The target is an HTH araC/xylS-type domain-containing protein from Collinsella: MLADLCAALITHLIRSNEPDIASQESVKKDSELVGRIHEYVAQHYREGRLSALADELGYDTSYLSAYIKRETAHTFKQLVNEERMRHAIRMLRNSQEPIYKIAQNVGISNLTQFYRRFHEYAGMTPQEYRTSPLR

The starting antibody Fv, with its heavy chain (HC) and light chain (LC) each numbered sequentially: VH: EVQLQESGPSLVKPSQTLSLTCSVTGDSVTRGFWSWIRKFPGNKLEYMGYIDQDANTRYHPSLKSRISITRDTSKNQYYLQLNSVTTEDTATYYCARWGVGYWGQGTSVTVSS VL: DIVLTQSPATLSVTPGDSVSLSCRASQSIEDFVHWYQQKSHESPRLLIKYADESMSGIPSRFSGSGSGTDFTLSINSVETEDFGMYFCQQVYSSPYTFGGGTKLEIK

Computed backbone of the complex, before any changes:
């Protein structure tokens, strides 16, 4: 994988100028960075913080915040909230856990906040979602 | 930025199936809820249904027997199928990401002989 | 289904006037109402969610209020770009019905 990328880059340099090389590298790097951001959110949605991600990736927090918004159209907080809601939906369908425990399990300690965030995400209350017919 | 774009035929004959595509860029169709809404002549809006993060769907009860919403994650697209159309299905059709205010431009569909 | 009744159907005003648009629900929907603006040949634009929460980038002259069954969209000092259709939508329970709309037009 890495060796193949290096070979392709070297070949490209021989056939074109520096702007073309920078452009190819930049596109590849951005794709990988967005992937790492989503991976961090997937693994750490309960407790993850933008500053911890920035430290892990070696970026200034303000830069990473702007990068995330530009590349995903979402803030870091919005990405985390979406992942929390994805897990909450699955817990509602796959378990009989009380709704307050589901909120706690996804990292939202305030139940009122959980209900509002869930409704914004799904268009219904957690109880409605749990009792809805699925297709 | 997140962009949605509808595509499909502008004219469909009665009793046929209307098939529309929503192409999404800037976000994944596997994140959140993705909906179809239509606007009838006379400015009446109707929410038709959605497809969720795990491809589960829920439809407006009046459409449930005729509607299907599906997706293709590899193309980052989701689709509307509306069977057995009549002239009353003539409308502008929109795809939209639920709850965040991103809408497509809309596509006008006329059902006529 | 929850019915939303918008009034008036048409509101004719001069730029600079302040107006209020009404949306009434057939049952209590708490604060689960969204307001949209739709200009000619454009898609709907979400202005206000959950009765009073302005979306980012919406001019401050737009505000929402109400709870239960009675909801209001207010536009202080209407500007020429504000003319168009305004819809409310209930997001309390499926199907998520829309009101019939209010047309805001120049007098």
């Amino acid at each position: 994988m890495l060796a193949d990328l290096c070979a392709a880059l070297i070949t490209h340099l021989i056939r074109s100028n520096e702007p073309d090389i920078a452009s190819q590298e930049s596109v590849k790097k951005d794709s990988e960075l967005v992937g790492r951001i989503h991976e961090y959110v997937a693994q750490h949605y309960r407790e993850g913080r933008l500053s911890a991600l920035a430290d892990e990736l070696g970026y200034d927090t303000s830069y990473l915040s702007a990068y995330i918004k530009r590349e995903t159209a979402h803030t870091f907080k919005q990405l985390v909230n979406e992942e929390r809601m994805r897990h909450a939906i699955r817990m509602l369908r796959n378990s009989q856990e009380p709704i307050y425990k589901i909120a706690q399990n996804v990292g939202i300690s305030n139940l009122t906040q959980f209900y509002r965030r869930f409704h914004e995400y799904a268009g219904m209350t957690p109880q409605e979602y749990r009792t809805s017919p699925l297709r | 930025e997140v962009q949605l774009q509808e595509s499909g035929p502008s004219l469909v004959k009665p009793s046929q199936t209307l098939s529309l595509t929503c192409s999404v860029t800037g976000d994944s169709v596997t994140r959140g809820f993705w909906s179809w809404i239509r606007k009838f002549p006379g400015n009446k809006l109707e929410y038709m249904g959605y497809i969720d993060q795990d491809a589960n769907t829920r439809y407006h009860p009046s459409l449930k027997s005729r509607i299907s919403i599906t997706r293709d994650t590899s193309k980052n697209q989701y689709y509307l199928q509306l069977n057995s159309v009549t002239t009353e299905d003539t409308a502008t059709y929109y795809c939209a990401r639920w709850g965040v205010g991103y809408w497509g431009q809309g596509t006008s569909v006329t059902v006529s002989s | 289904d929850i019915v939303l009744t918008q009034s008036p159907a048409t509101l004719s005003v001069t730029p600079g006037d302040s107006v209020s648009l009404s949306c009434r629900a057939s049952q209590s929907i708490e604060d689960f109402v969204h307001w949209y603006q739709q200009k000619s040949h454009e898609s709907p634009r979400l202005l206000i969610k959950y009765a009073d929460e302005s979306m980012s980038g919406i001019p401050s002259r737009f505000s929402g209020s109400g709870s239960g069954t009675d909801f209001t969209l207010s536009i202080n000092s209407v500007e020429t770009e504000d003319f168009g259709m305004y819809f409310c939508q209930q997001v309390y329970s499926s199907p998520y019905t829309f009101g019939g709309g209010t047309k805001l037009e120049i007098k």

Nothing here was measured; every structure and every effect on binding is a model's prediction.

## Round 1: HC Gln53 and LC Tyr96

With histidine in place of HC Gln53 and phenylalanine in place of LC Tyr96, predicted binding stayed about level.

In CDR-H2, the glutamine had rested against target Arg86 and Ile89 and hydrogen-bonded to target Tyr121. Histidine preserved those contacts but gave up a bond to the Arg86 backbone. In CDR-L3, phenylalanine lacked the hydroxyl that had bonded to the backbone of target Gly123, and it settled against target Met124. New packing may have offset the lost polar contacts. The starting design remained the running best.

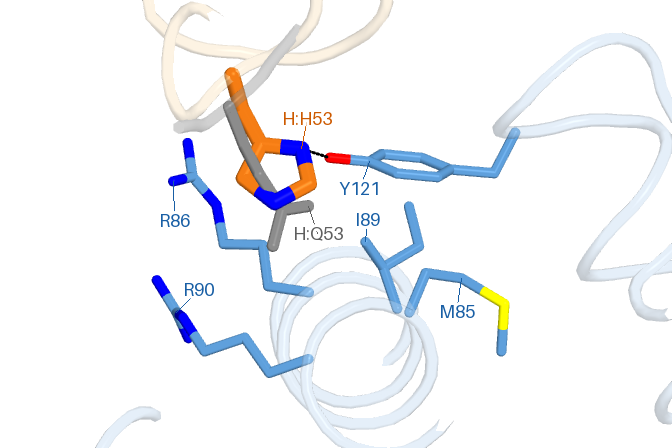
Histidine (orange) in place of HC Gln53 (gray), with target residues including Arg86, Ile89 and Tyr121 in blue. Here and below, any dashes link polar atoms that lie close in one sampled model; the discussion ignores those that don't recur across predictions.

## Round 2: HC Asp52 and LC Tyr50

Our model suggested that glutamate in place of HC Asp52, together with valine in place of LC Tyr50, hindered recognition of the target.

The CDR-H2 aspartate had hydrogen-bonded to target Tyr129. The CDR-L2 tyrosine had lain across target Arg116, His119 and Glu120, bonding to His119 and the Glu120 backbone. The variant could not be placed reliably, so its contacts are unknown, but a small valine could hardly replace that ring and hydroxyl. Neither mutation was kept.

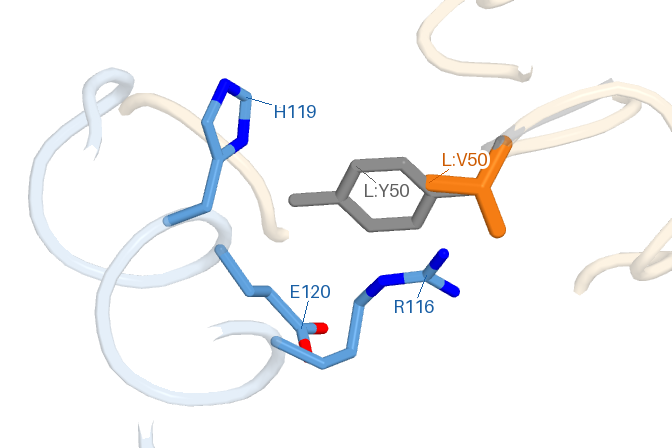
Valine in place of LC Tyr50, overlaid on the earlier design's pose beside target Arg116, His119 and Glu120.

## Round 3: LC Glu53 and LC Tyr92

Predicted affinity with alanine in place of LC Glu53 and threonine in place of LC Tyr92 was reduced.

The CDR-L2 glutamate had formed a salt bridge with target Arg116, which alanine cannot do. The CDR-L3 tyrosine had only grazed target Glu128. The missing charge seems the likelier cause, although there was no trustworthy structure to check. Both mutations were dropped.

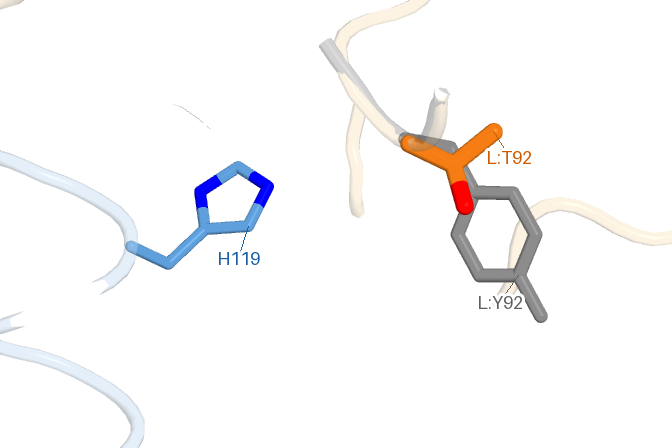
Threonine in place of LC Tyr92, shown with target His119.

## Round 4: HC Arg31 and HC Tyr59

Threonine in place of HC Arg31 and aspartate in place of HC Tyr59 had a roughly neutral influence on modelled binding.

In CDR-H1, the arginine had hydrogen-bonded to target His38 and leaned on target Glu82, whereas threonine bonded to target Arg86. In CDR-H2, aspartate retained the tyrosine's contact with target Arg135 and added a salt bridge to it. Elsewhere, HC Arg97 lost its salt bridge to target Glu82. Gains and losses apparently balanced, and the running best did not change.

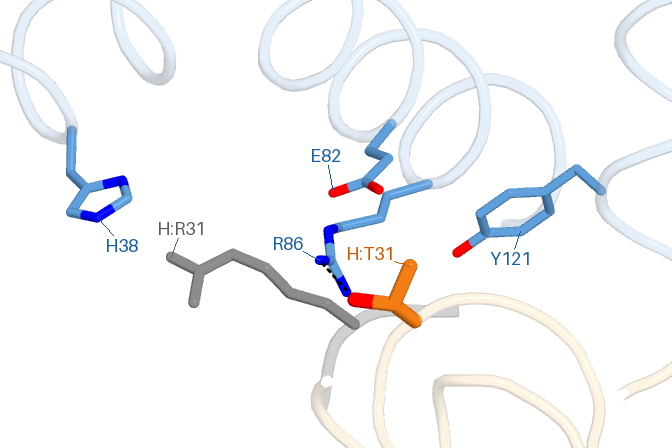
Threonine in place of HC Arg31, with target His38, Glu82, Arg86 and Tyr121.

## Round 5: HC Gly32 and HC Thr57

Given isoleucine in place of HC Gly32 and glutamine in place of HC Thr57, computed binding dropped.

The CDR-H1 glycine had bonded through its backbone to target Tyr121, while the CDR-H2 threonine had scarcely reached target Arg135. The model found no convincing arrangement for the variant. The glycine's bond had also vanished in round 1 without a net penalty, so crowding or loop strain from the branched isoleucine may be a better explanation. The pair was discarded.

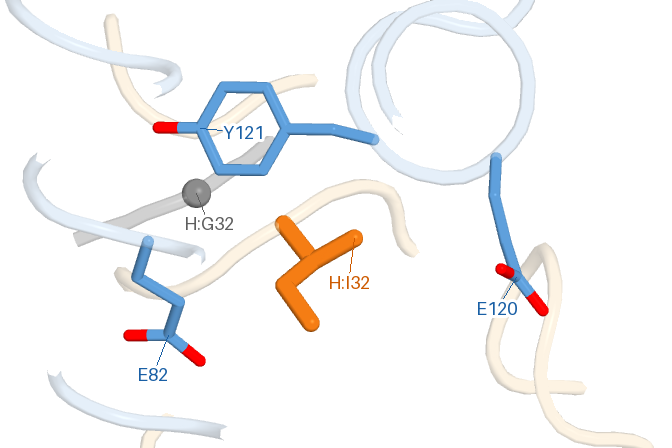
Isoleucine in place of HC Gly32, with target Glu82, Glu120 and Tyr121.

## Round 6: HC Arg31 and LC Tyr50

The model suggested that alanine in place of both HC Arg31 and LC Tyr50 weakened recognition.

Methyl groups replaced the arginine that had reached target His38 and Glu82 and the ring that had covered target Arg116, His119 and Glu120. The resulting complex was too uncertain to read. Since the arginine had been replaceable in round 4, suspicion fell mainly on the loss of the tyrosine. The starting design stayed.

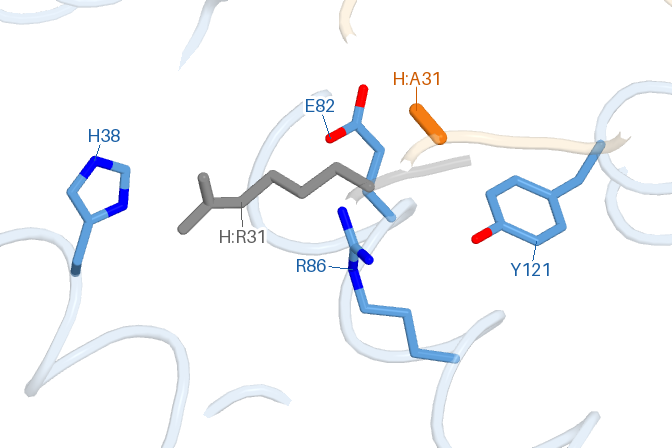
Alanine in place of HC Arg31, with target His38, Glu82, Arg86 and Tyr121.

## Round 7: HC Phe33 and LC Glu53

With glutamine in place of HC Phe33 and valine in place of LC Glu53, expected affinity was lower.

The CDR-H1 phenylalanine had sat on a hydrophobic patch of target Ile89, Tyr121 and Ala122, a poor match for polar glutamine. Valine, meanwhile, could not reproduce the glutamate's salt bridge to target Arg116. Either change could have hurt, and no dependable binding geometry emerged. Neither was carried forward.

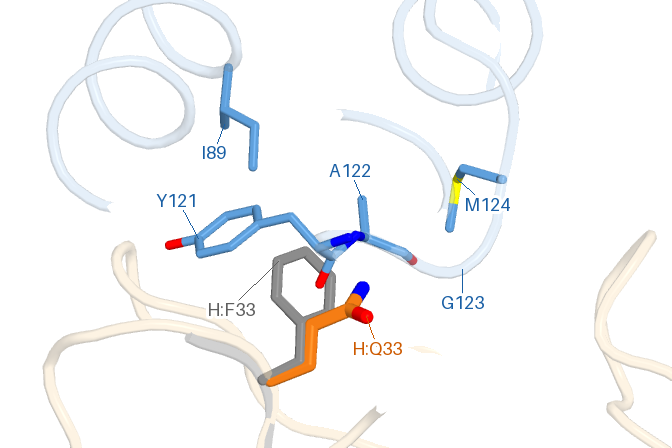
Glutamine in place of HC Phe33, overlaid on the earlier design's pose with target residues including Ile89, Tyr121 and Ala122.

## Round 8: HC Thr30 and HC Gly99

Tyrosine in place of HC Thr30 and arginine in place of HC Gly99 were predicted to disfavor binding.

The CDR-H1 threonine had made a backbone hydrogen bond to target Arg86, and the CDR-H3 glycine had just brushed target Glu120. An arginine near a glutamate looks attractive, but it needs far more room than glycine. Added bulk at either site may have been the problem, though the model could not dock the variant with confidence. Both mutations were set aside.

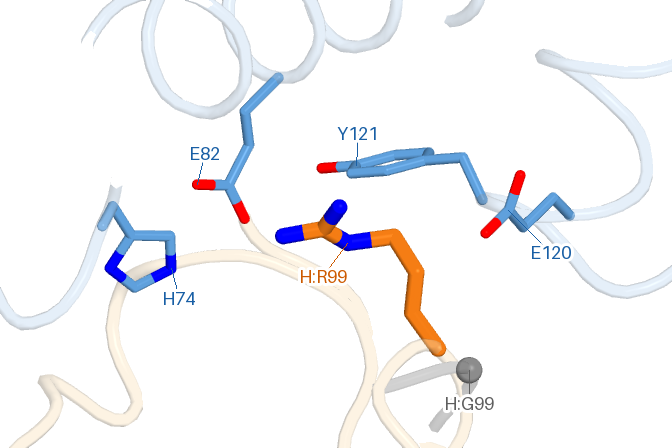
Arginine in place of HC Gly99, with target His74, Glu82, Glu120 and Tyr121.

## Round 9: HC Gly99 and LC Val91

With arginine in place of HC Gly99 and phenylalanine in place of LC Val91, predicted binding fell.

The CDR-L3 valine had nestled against target His119 and bonded to it through the backbone. Both mutations enlarged residues near the target's His119–Glu120 stretch, which may have had no space to spare. Without a reliable structure, that remained an inference. The starting design was still the running best.

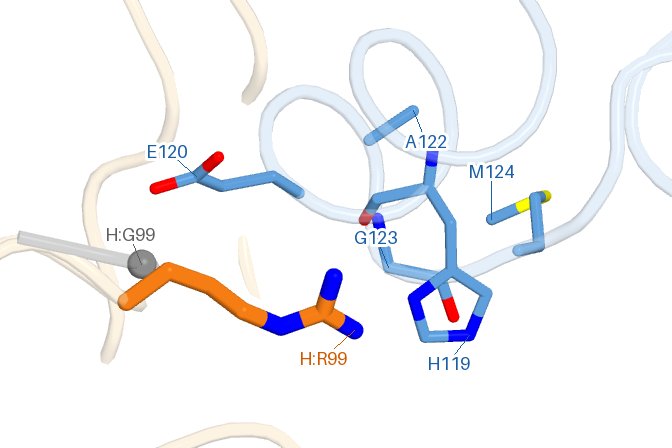
Arginine in place of HC Gly99, overlaid on the earlier design's pose with target residues including His119, Glu120 and Ala122.

## Round 10: HC Gln53 and LC Asp52

Our model suggested that phenylalanine in place of HC Gln53, with glutamate in place of LC Asp52, enhanced recognition.

Phenylalanine surrendered the glutamine's hydrogen bonds but extended its packing from target Arg86 and Ile89 to Arg90 and Tyr121 as well. Arginine's long hydrocarbon stem can make a good neighbor for a nonpolar ring, which may explain why this fared better than the more polar histidine. Elsewhere, HC Arg31 engaged target His74 and HC Arg58 met target Leu134, while HC Thr30 and HC Asp52 lost their hydrogen bonds to the target.

LC position 52, in CDR-L2, made no lasting target contact before or after. That points toward the phenylalanine, although it was not tested alone. Both mutations entered the running best.

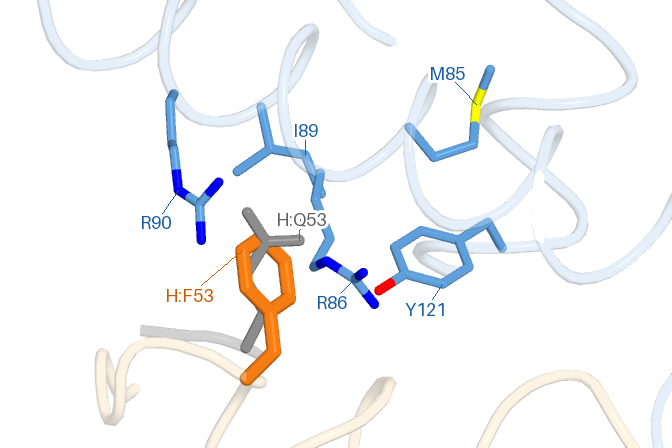
Phenylalanine in place of HC Gln53, with target Met85, Arg86, Ile89, Arg90 and Tyr121.

## Round 11: HC Asn56 and LC Phe32

Predicted affinity with glutamine in place of HC Asn56 and tyrosine in place of LC Phe32 was greatly improved.

In CDR-H2, glutamine only skimmed target Arg93, as asparagine had. In CDR-L1, the running best's phenylalanine had made glancing contact with target His119, but tyrosine pressed against both His119 and Arg116. A ring with a polar tip plausibly suited that polar helix face.

The changes spread further. HC Phe33 reached target Tyr129, LC Asp1 formed a salt bridge with target Arg135, and LC Tyr96 hydrogen-bonded to target His119, although HC Tyr50 left target Met124. The gain belonged to the pair of mutations, and both joined the running best.

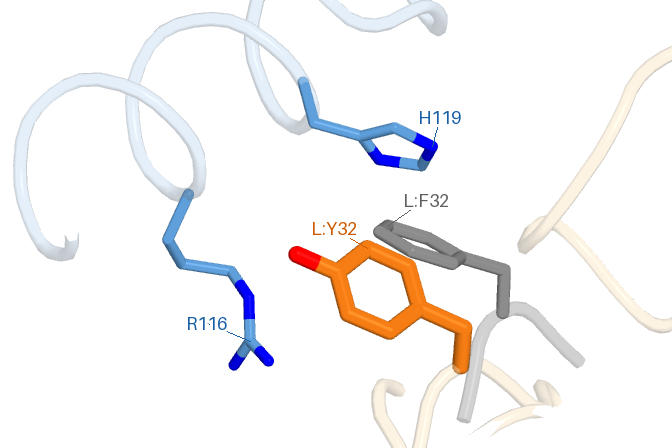
Tyrosine in place of LC Phe32, with target Arg116 and His119.

## Round 12: HC Phe33 and LC Tyr96

Valine in place of HC Phe33 and phenylalanine in place of LC Tyr96 strongly disfavored modelled binding.

HC Phe33 had spanned target Ile89, Tyr121, Ala122 and Tyr129, but valine reached only Ala122. Removing the LC Tyr96 hydroxyl erased hydrogen bonds to target His119, Glu128 and the Gly123 backbone. The antibody also shifted on the target, perhaps because hydrophobic and polar anchors had gone together. Neither mutation was kept.

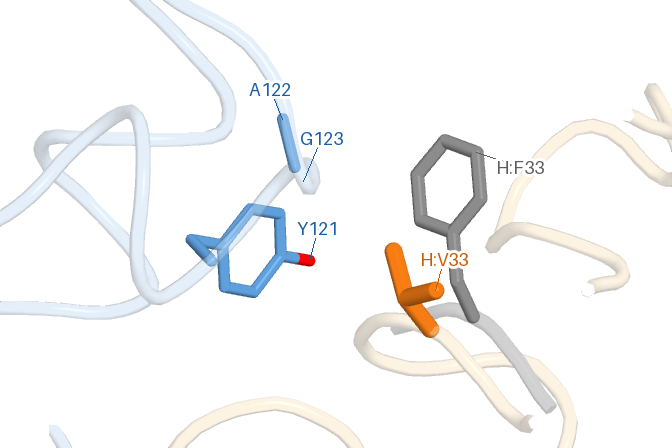
Valine in place of HC Phe33, with the old binder overlaid on the new pose beside target Tyr121, Ala122 and Gly123.

## Round 13: HC Gly101 and LC Tyr96

Given asparagine in place of HC Gly101 and phenylalanine in place of LC Tyr96, computed binding dropped sharply.

Phenylalanine lay against target Gly123 but made none of the tyrosine's hydrogen bonds, and HC Arg31 lost its links to target His74 and Glu82. The same LC mutation had been tolerated in round 1, possibly because the hydroxyl did not then bond to target His119 and Glu128. HC position 101 had no persistent target contact in either form, though replacing its glycine could have disturbed CDR-H3. The running best held.

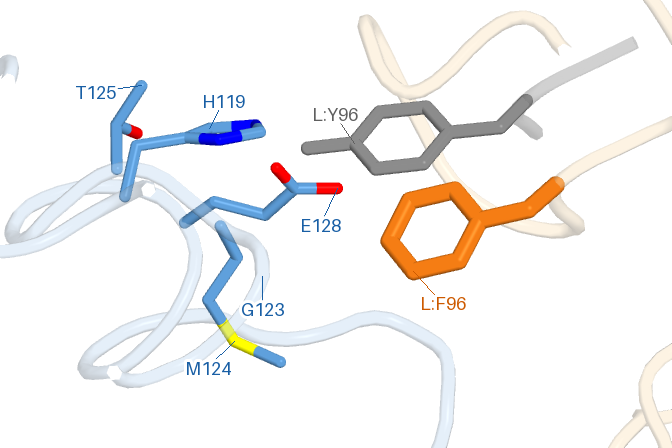
Phenylalanine in place of LC Tyr96, with target residues including His119, Gly123 and Glu128.

## Round 14: HC Asp27 and HC Trp98

The model suggested that tyrosine in place of HC Asp27 and threonine in place of HC Trp98 severely hindered recognition.

In CDR-H1, the aspartate had hardly met target His74, whereas tyrosine packed against it and target Glu82 and hydrogen-bonded to the latter. In CDR-H3, however, the tryptophan's packing against target Gly123 gave way to faint contacts along target residues 120–123. The antibody moved, and HC Arg31 lost its salt bridge to target Glu82 and ended up near the like-charged target Arg86. These losses probably outweighed the tyrosine's new contacts. The pair was dropped.

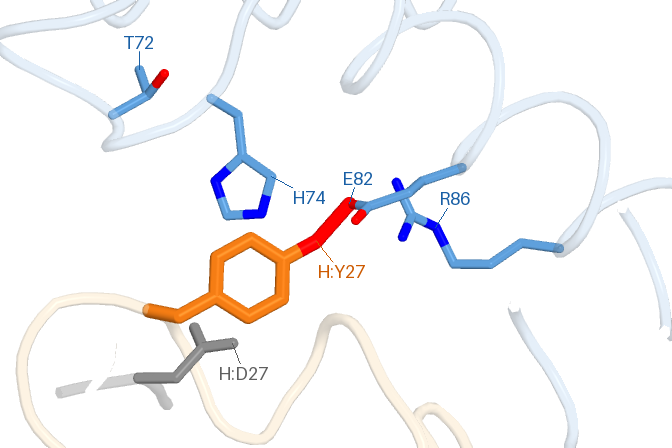
Tyrosine in place of HC Asp27, with target Thr72, His74, Glu82 and Arg86.

## Round 15: HC Phe33 and HC Asp52

With methionine in place of HC Phe33 and threonine in place of HC Asp52, expected affinity was much reduced.

Methionine contacted target Ala122 and Gly123 but missed Ile89, Tyr121 and Tyr129, suggesting that hydrophobicity could not substitute for a broad, flat ring. Threonine lost the salt bridge that the aspartate had by now made with target Arg93 and found no stable partner. The binder changed position, and neither mutation was adopted.

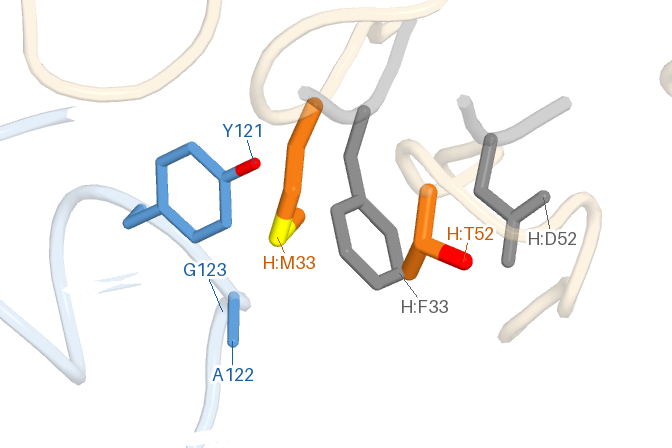
Methionine in place of HC Phe33 and threonine in place of HC Asp52, with the old binder overlaid on the new pose beside target Tyr121, Ala122 and Gly123.

## What this target wants

The overall best design came from round 11 and carried HC Phe53, HC Gln56, LC Tyr32 and LC Glu52. It was predicted to bind far better than the start, with a confidently modelled interface.

Its sequence: VH: EVQLQESGPSLVKPSQTLSLTCSVTGDSVTRGFWSWIRKFPGNKLEYMGYIDFDAQTRYHPSLKSRISITRDTSKNQYYLQLNSVTTEDTATYYCARWGVGYWGQGTSVTVSS VL: DIVLTQSPATLSVTPGDSVSLSCRASQSIEDYVHWYQQKSHESPRLLIKYAEESMSGIPSRFSGSGSGTDFTLSINSVETEDFGMYFCQQVYSSPYTFGGGTKLEIK

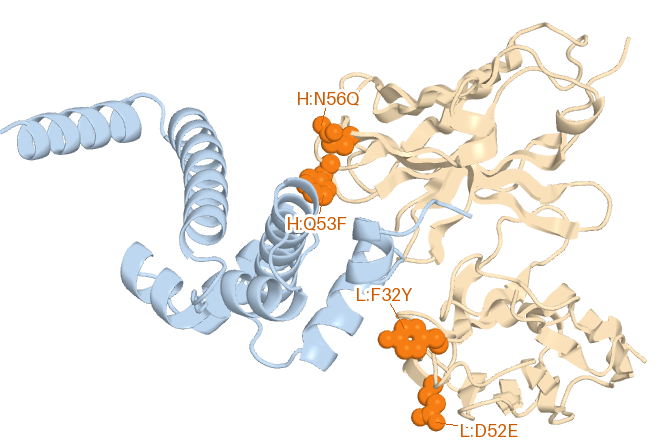
The whole final complex, with the target pale blue, the binder pale orange and the side chains that differ from the start as orange spheres.

The predictions favored aromatic rings on two target surfaces. Phenylalanines at HC 33 and HC 53 covered the hydrophobic patch around target Ile89 and Tyr121, while tyrosines at LC 32 and LC 50 lay along target Arg116 and His119. Near target Gly123, the preferred design kept the bulk of HC Trp98 and the hydrogen-bonding hydroxyl of LC Tyr96.

Around those rings, the model favored complementary charges. HC Asp52 and HC Asp54 faced the target's Arg90–Arg93 patch, LC Asp31 and LC Glu53 met target Arg116, LC Asp1 met target Arg135, and HC Arg31 paired with target Glu82.

Because mutations always came in pairs, lessons about single positions remain inferences. Still, the predictions argued against shrinking the aromatic anchors, removing the charge at HC 52 or LC 53, stripping a well-connected tyrosine of its hydroxyl, or adding bulk at HC Gly32, HC Gly99 or LC Val91.